Target, a heavy-metal-associated domain-containing protein from Gammaproteobacteria: MQHFDLKGLTCGHCVRAVTDAIKKLDENAEVDINLATGKMTVVSELPATEIVKAVFAEGYEAYEVK

Starting antibody Fv: VH: QVQLQQPGAEVVKPGASVRLSCKASGYTSTEYSMNWVKQRPGQGLEWIGNIYPFLDIVNHNEKFKSKATLTADTSSSTAYMQLSSLTSDDSAVYYCARAEYGDNPFEYWGQGTTLTVSS VL: DVQMTQSPASLSVSVGETVTITCRASENINNRLAWYQQKQGKSPQLLVYAASNLAAGVPSRFSGSGSGTQYSLKINSLQSEDFGSYYCQHTGLKSSTFGSGTKLEIK

Backbone model:
């Protein structure tokens, strides 16, 4: 399970956009985003860098919490 | 402390290309952008573009998209900007500036390279 | 791309005065706004980030405020070392834009 801090998300549309972007790369990914806290967890075979790139492509920032 | 080192001056002929360097030293994270900023004498700051070396992503100000090529060598902690087809309009001070991926302020600045394009 | 309109272009003021510099963005930038000071012949230095947070080592006479499209930098009780140029900046992920600058000069 990979943990990320998200920045730039302000609405549910943003949550859906990020979730869809990750699932486009791994349709079996489990993505949970808490909009109020900006926390995201991802269960996926994708490297953290690919998840960060997918979020960046949607116009938002993701920071891996190690 | 993070320090960004740039050559002080470069003199080049019109029509040539030049590659400007920006070497980071001190403690640095891998999650950052390196930014390039142009300033003509007596004028304001103009953002050229950035590179996210750990993501291999480059963004440009549209004005500089065909003028500037941004690269980085993470093993040497050095960012590069190549400026092509140089004209007198390219004569300026060029800064590199580092932003942490988070809040994206330009927290660390190089001292700038003064580029002179002259016959 | 976001356009940044900074005013005034210059100010002539005395030590001890209070100064306000404003910056207007062409669209909501969600507090992704920084302020920089540049002394003659030197590189810029960060003063304020995320609209209102003072950078480390910046004197408390500096403050940033605003939200949405309207932002301000305030300098209370101006000191002689505060003269120079000031720039606002939209700090976007994929692009960035500086304001045109404000030159702060001794009266």

The site spanned a helix (Val52, Lys53, Phe56), strands (Asp5 to Lys7, Glu61 to Glu64) and adjoining loops. Numbering runs sequentially along each chain; binder residues are marked VH or VL, and unmarked residues are the target's. Every structure and change in binding here was predicted, not measured.

Initially, VH Tyr52, Ile57 and Tyr101 and VL Leu93 and Lys94 surrounded Phe56, while VH Asp103 and VL Arg32 formed salt bridges with Lys7 and Glu61, respectively.

The first design combined VH E31R, VH Y101W and VL L93A. Verdict: a predicted loss. VH Glu31 in CDR-H1 had only grazed the target, but VH Tyr101 in CDR-H3 and VL Leu93 in CDR-L3 had both rested against Phe56 and Glu61. Enlarging one while shrinking the other may have upset their fit, though no reliable pose emerged to show it.

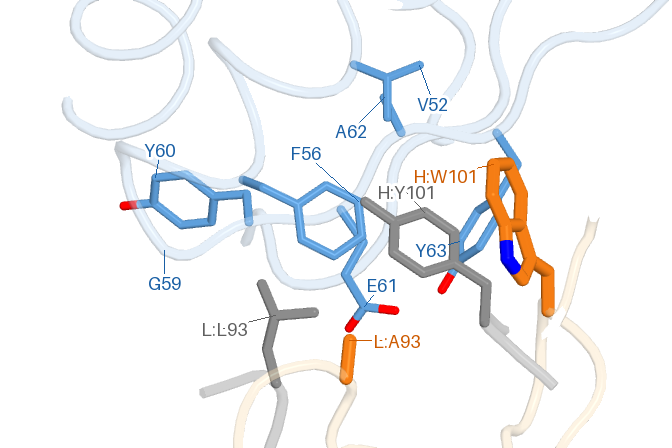
VH Y101W and VL L93A near Phe56, Glu61 and Tyr63, with old side chains gray, new ones orange and target residues blue. Each close-up shows one of several predicted models, with close polar atoms joined by dashes; the text goes by what most predictions agree on, which may be fewer bonds.

VH I57W, VH G102F and VL K94H together seemed to diminish predicted affinity sharply. VH Ile57 in CDR-H2 had lain against Lys53 and Phe56, VH Gly102 had made a backbone hydrogen bond to Tyr63, and VL Lys94 had bonded to the backbone of Phe56 and Ala57. The new rings may have crowded these close contacts, but the pose was uncertain.

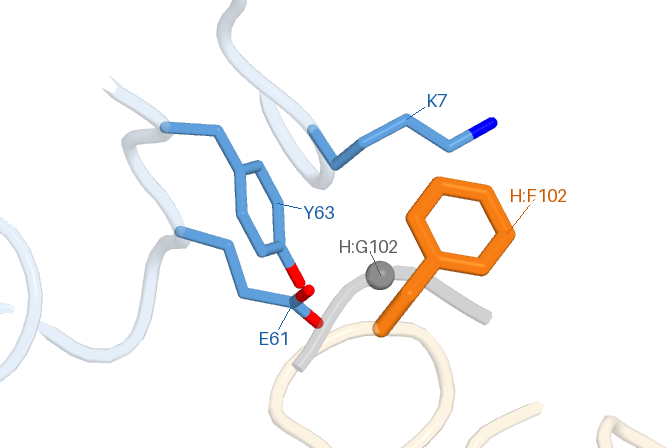
VH G102F with Lys7, Glu61 and Tyr63.

Consider VH L55Y, VH N104S and VL R32G. Relative to the running best, still the starting Fv, predicted affinity was greatly lowered. VH Leu55 had fitted against Val52 and Lys53, whereas VH Asn104 had no stable contact. Glycine could not replace the salt bridge from VL Arg32 in CDR-L1 to Glu61, one possible cost in a design that could not be placed confidently.

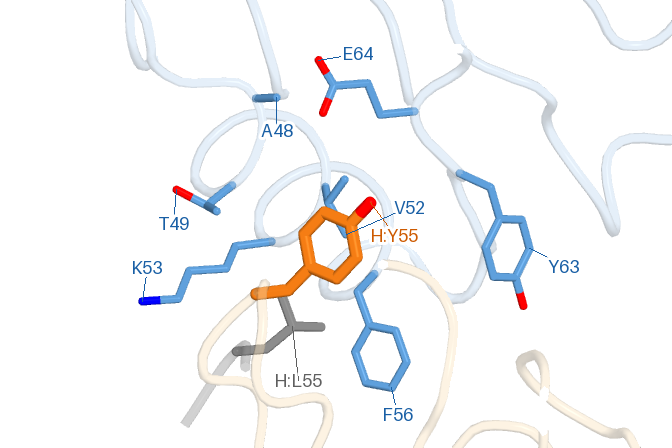
VH L55Y beside Val52, Lys53, Phe56 and Tyr63.

With VH T30G and VH E31R in place, the binder was predicted to outperform the running best, and both edits were kept. VH Arg31 lay against Asp5 and Tyr63 and formed a salt bridge with Asp5, a natural pairing that the earlier glutamate could not make. VH Gly30 brushed Tyr63, where threonine had made no lasting contact, and VH Leu55 exchanged Lys53 for Tyr63. The charge reversal was a plausible cause, although the glycine may have helped the loop settle.

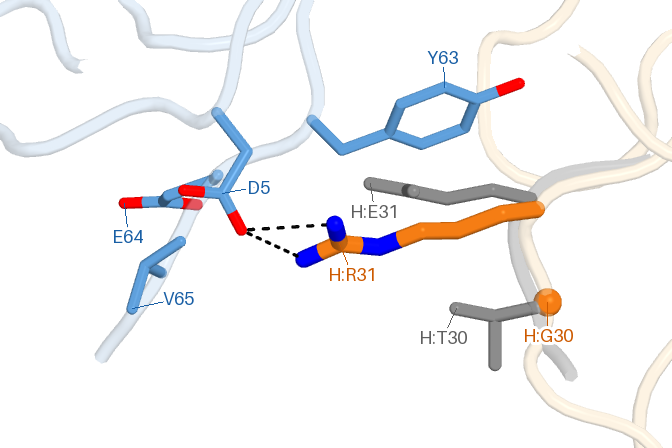
VH T30G and E31R near Asp5 and Tyr63, with the old binder laid onto the new pose.

Under the VL L93A and VL K94R variant, interaction with the target was predicted to be strongly disfavoured. VL Leu93 had covered Phe56 and Gly59 to Glu61, while VL Lys94 had touched Phe56 and bonded to the Ala57 backbone. Arginine preserved the charge but changed the shape, and alanine offered less surface. Without a dependable pose, their effects remained unresolved.

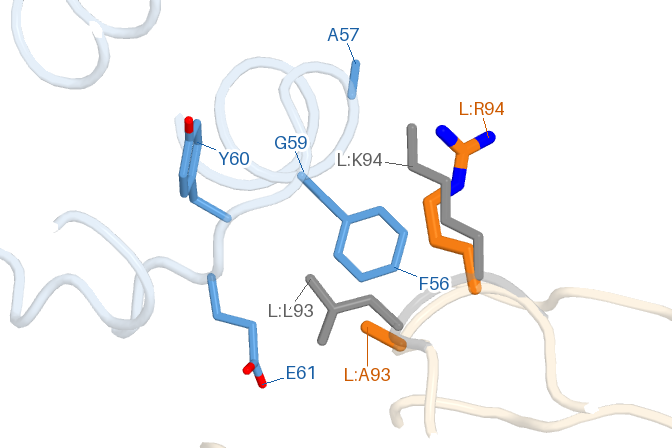
VL L93A and K94R near Phe56, Ala57 and Glu61.

Next came VH R31K, VH Y52G and VH D56R. Verdict: a large predicted loss, with no trustworthy pose. Lysine might still have paired with Asp5, but glycine removed the VH Tyr52 ring from Phe56. VH Asp56 had lain just within reach of Lys53, so arginine there may also have brought like charges together.

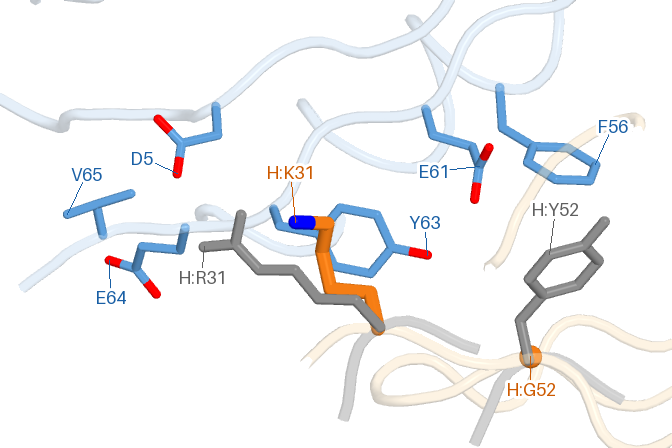
VH R31K and Y52G with Asp5, Phe56 and Tyr63.

VL L93F with VL K94L seemed to weaken predicted binding greatly. Phenylalanine added bulk where leucine had fitted against Phe56 and the following loop, and the other edit removed an amine able to bond to the Ala57 backbone. The model found no convincing placement, so hydrophobicity alone was apparently insufficient here.

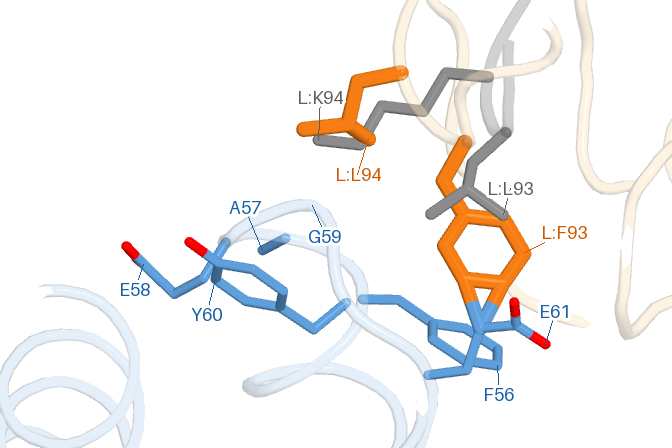
VL L93F and K94L beside Phe56, Ala57 and Gly59 to Glu61.

Consider VH P53T and VH N104D. Predicted affinity fell far below that of the running best. VH Asp104 gained a salt bridge with Lys7, where asparagine had merely skimmed Glu61, and VH Gly102 gained a backbone bond to Glu61. However, VH Arg31 lost Asp5 and VH Leu55 lost Tyr63. Neither residue at VH position 53 held a contact, but removing proline could have reshaped CDR-H2. The new salt bridge apparently did not repay the losses elsewhere.

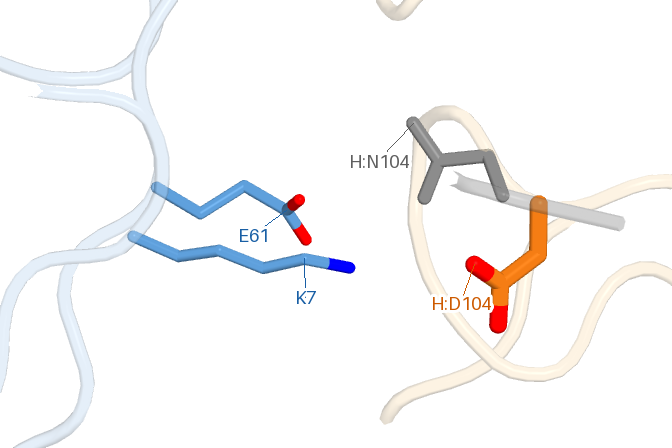
VH N104D with Lys7 and Glu61.

With VH Y101W, VL L93A and VL K94I in place, the binder was predicted to outperform the running best, and all three were carried forward. VH Tyr101 had been touching Lys7 and Tyr63; the broader tryptophan also reached Asp5, Leu6 and Glu61. VL Ala93 retained only Glu61, while VL Ile94 gave up the Ala57 bond and settled against Phe56 and Gly59. Elsewhere, VH Tyr32 gained a backbone bond to Tyr63, VH Asn104 bonded to Glu61, and VH Leu55 reached Phe56. The tryptophan and alanine had also appeared in the first design, so their value probably depended on VH Gly30, VL Ile94 or both.

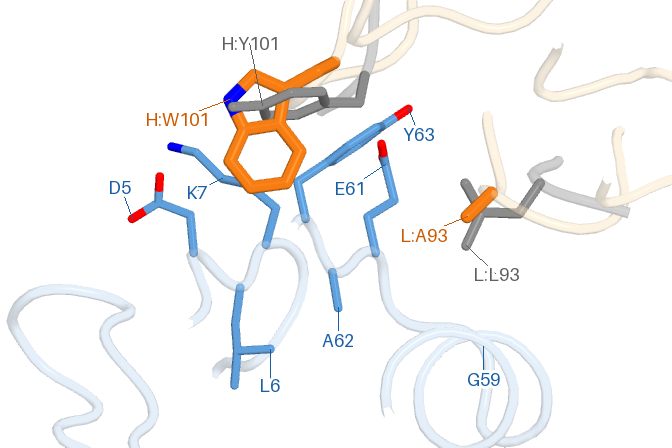
VH Y101W and VL L93A with Asp5 to Lys7, Glu61 and Tyr63.

Under the VH Y32R, VH Y52S and VH D56E variant, predicted interaction was heavily disfavoured, and the pose became unreliable. VH Asp56 had no persistent contact, but VH Tyr32 had supplied the backbone bond to Tyr63 and VH Tyr52 had leaned on Phe56. Serine was probably too small to replace that aromatic contact.

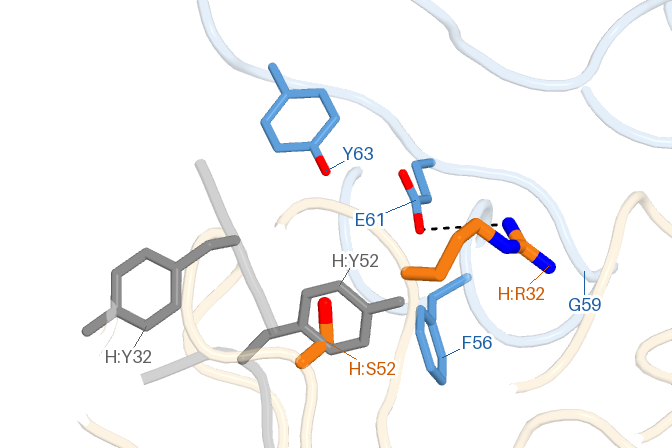
VH Y52S and Y32R near Phe56, Glu61 and Tyr63.

VH I57V was scored alone. Verdict: a large predicted loss. Both isoleucine and valine touched Phe56, so the contacts did not explain the drop. Valine is one carbon smaller and may have filled the space less snugly.

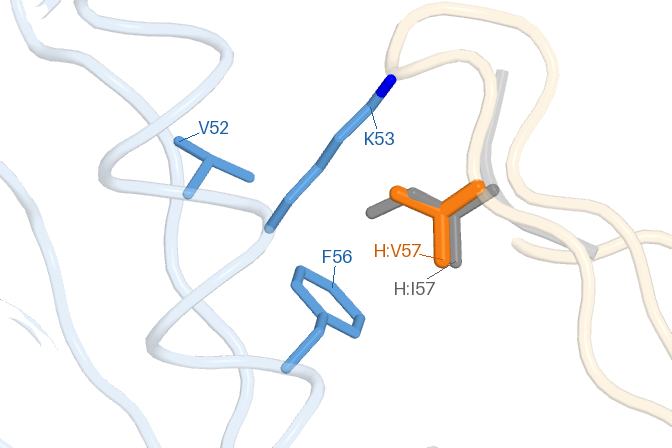
VH I57V beside Val52, Lys53 and Phe56.

VH A99R seemed to enhance predicted affinity greatly, and it joined the running best. The alanine in CDR-H3 had made no sustained contact, whereas the long, positive arginine formed a salt bridge with Glu61. That glutamate also gained a hydrogen bond from VH Tyr52 while losing the one from VH Asn104, and VL Ala93 now reached Phe56 and Tyr60. This single edit apparently both complemented a target charge and tightened the surrounding fit.

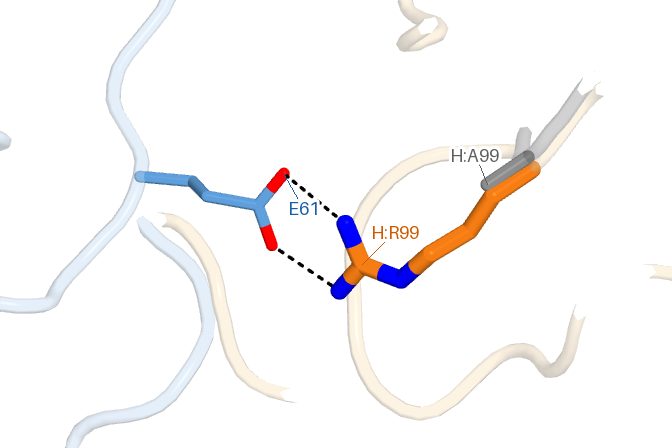
VH A99R with Glu61.

Consider VH R31E, VH W101Y and VL A93V. Against the running best, predicted affinity was much lower, with no credible pose. The two reversions put a negative charge back near Asp5 and narrowed the ring spanning the strands. Branched valine may also have crowded the space alanine occupied beside Phe56, Tyr60 and Glu61.

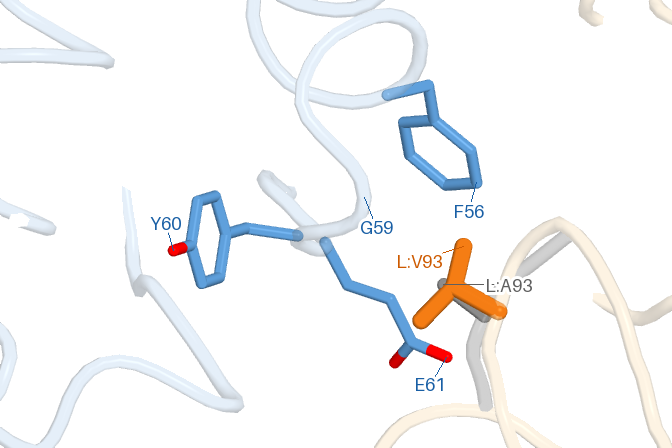
VL A93V among Phe56, Gly59, Tyr60 and Glu61.

With VH Y32F and VH Y52D in place, the binder was predicted to underperform the running best by a wide margin. Its pose was unresolved. Phenylalanine could in principle have kept the backbone bond to Tyr63. Aspartate looked more disruptive, since it removed the ring against Phe56 and put a negative charge where tyrosine had bonded to Glu61.

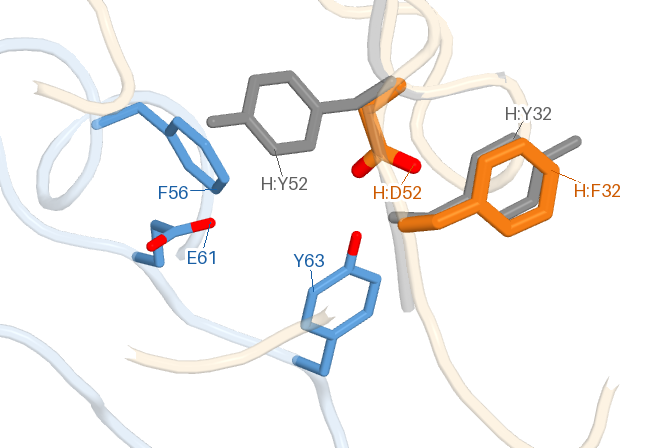
VH Y52D and Y32F with Phe56, Glu61 and Tyr63.

Under the VL R32Y variant, interaction was predicted to be disfavoured. By this stage VL Arg32 was hydrogen-bonding to the Gly8 backbone; tyrosine rested on Thr10 instead. VH Tyr52 and VH Gly102 also lost their bonds to Glu61, suggesting that the arginine helped hold the wider interface in register.

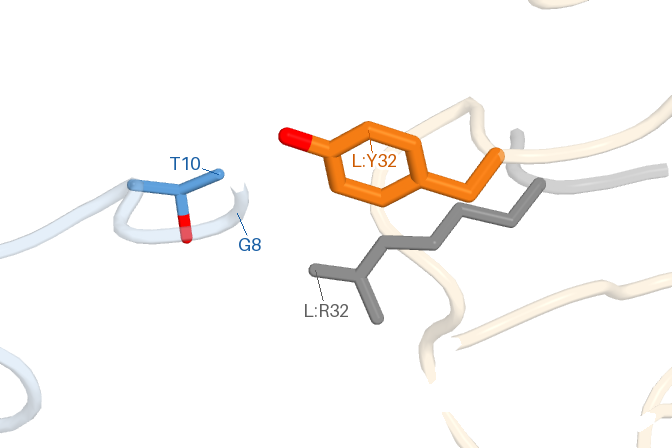
VL R32Y beside Gly8 and Thr10.

VH Y52S and VH I57V were scored together. Verdict: a large predicted loss. Both shrank side chains that had met Phe56, with the tyrosine also bonding to Glu61 and the isoleucine touching Lys53. No firm pose emerged, and because the valine had already been costly alone, the serine's share was unknown.

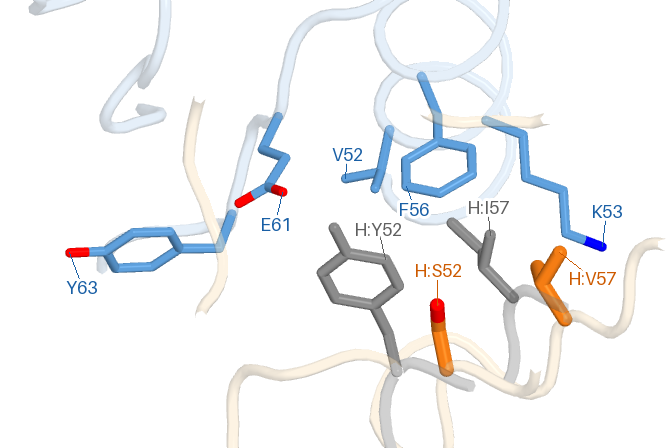
VH I57V and Y52S near Lys53, Phe56 and Glu61.

VH R31F with VH W101Y seemed to reduce predicted affinity steeply. Phenylalanine could not form the Asp5 salt bridge, and tyrosine offered less surface to the strands than tryptophan. Either could have contributed, but the pose was too uncertain to tell.

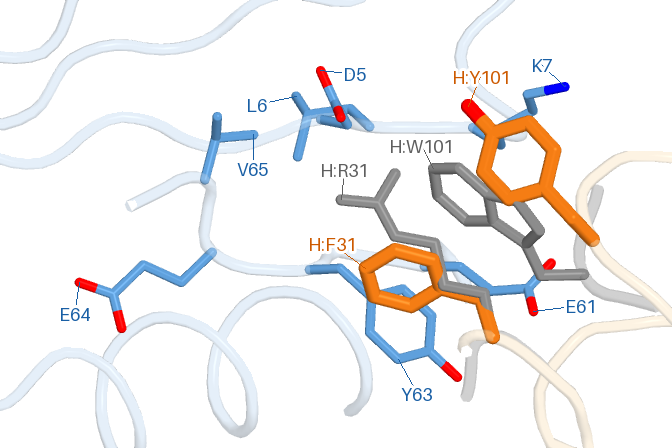
VH W101Y and R31F with Asp5, Lys7, Glu61 and Tyr63.

The best design overall carried VH T30G, E31R, A99R and Y101W with VL L93A and K94I. It had a confidently modelled interface and was predicted to bind far better than the start.

Final Fv: VH: QVQLQQPGAEVVKPGASVRLSCKASGYTSGRYSMNWVKQRPGQGLEWIGNIYPFLDIVNHNEKFKSKATLTADTSSSTAYMQLSSLTSDDSAVYYCARREWGDNPFEYWGQGTTLTVSS VL: DVQMTQSPASLSVSVGETVTITCRASENINNRLAWYQQKQGKSPQLLVYAASNLAAGVPSRFSGSGSGTQYSLKINSLQSEDFGSYYCQHTGAISSTFGSGTKLEIK

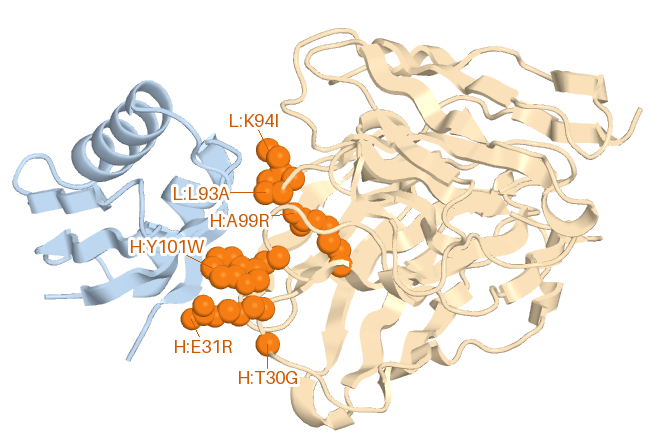
The final complex, with the target pale blue, the binder pale orange and side chains that differ from the start as orange spheres.

For this target, the predictions favoured positive charges facing its acidic residues: VH Arg99 at Glu61, the clearest single gain, and VH Arg31 at Asp5, introduced alongside VH Gly30. They favoured a broad aromatic, VH Trp101, across the strands, in combination with small VL Ala93 and hydrophobic VL Ile94. Phe56 was best served by a close enclosure of those two VL residues and VH Tyr52, Leu55 and Ile57. Hydrogen bonds from VL Arg32 to Gly8, VH Tyr32 to Tyr63, and VH Tyr52 and Gly102 to Glu61 completed the interface.

The predictions argued most directly against shortening VH Ile57 to valine or exchanging VL Arg32 for tyrosine. Designs that removed the VH Tyr52 ring, added bulk at VH position 102 or VL position 93, or gave up the Asp5 salt bridge also fared poorly, though each carried several edits, leaving the individual costs uncertain.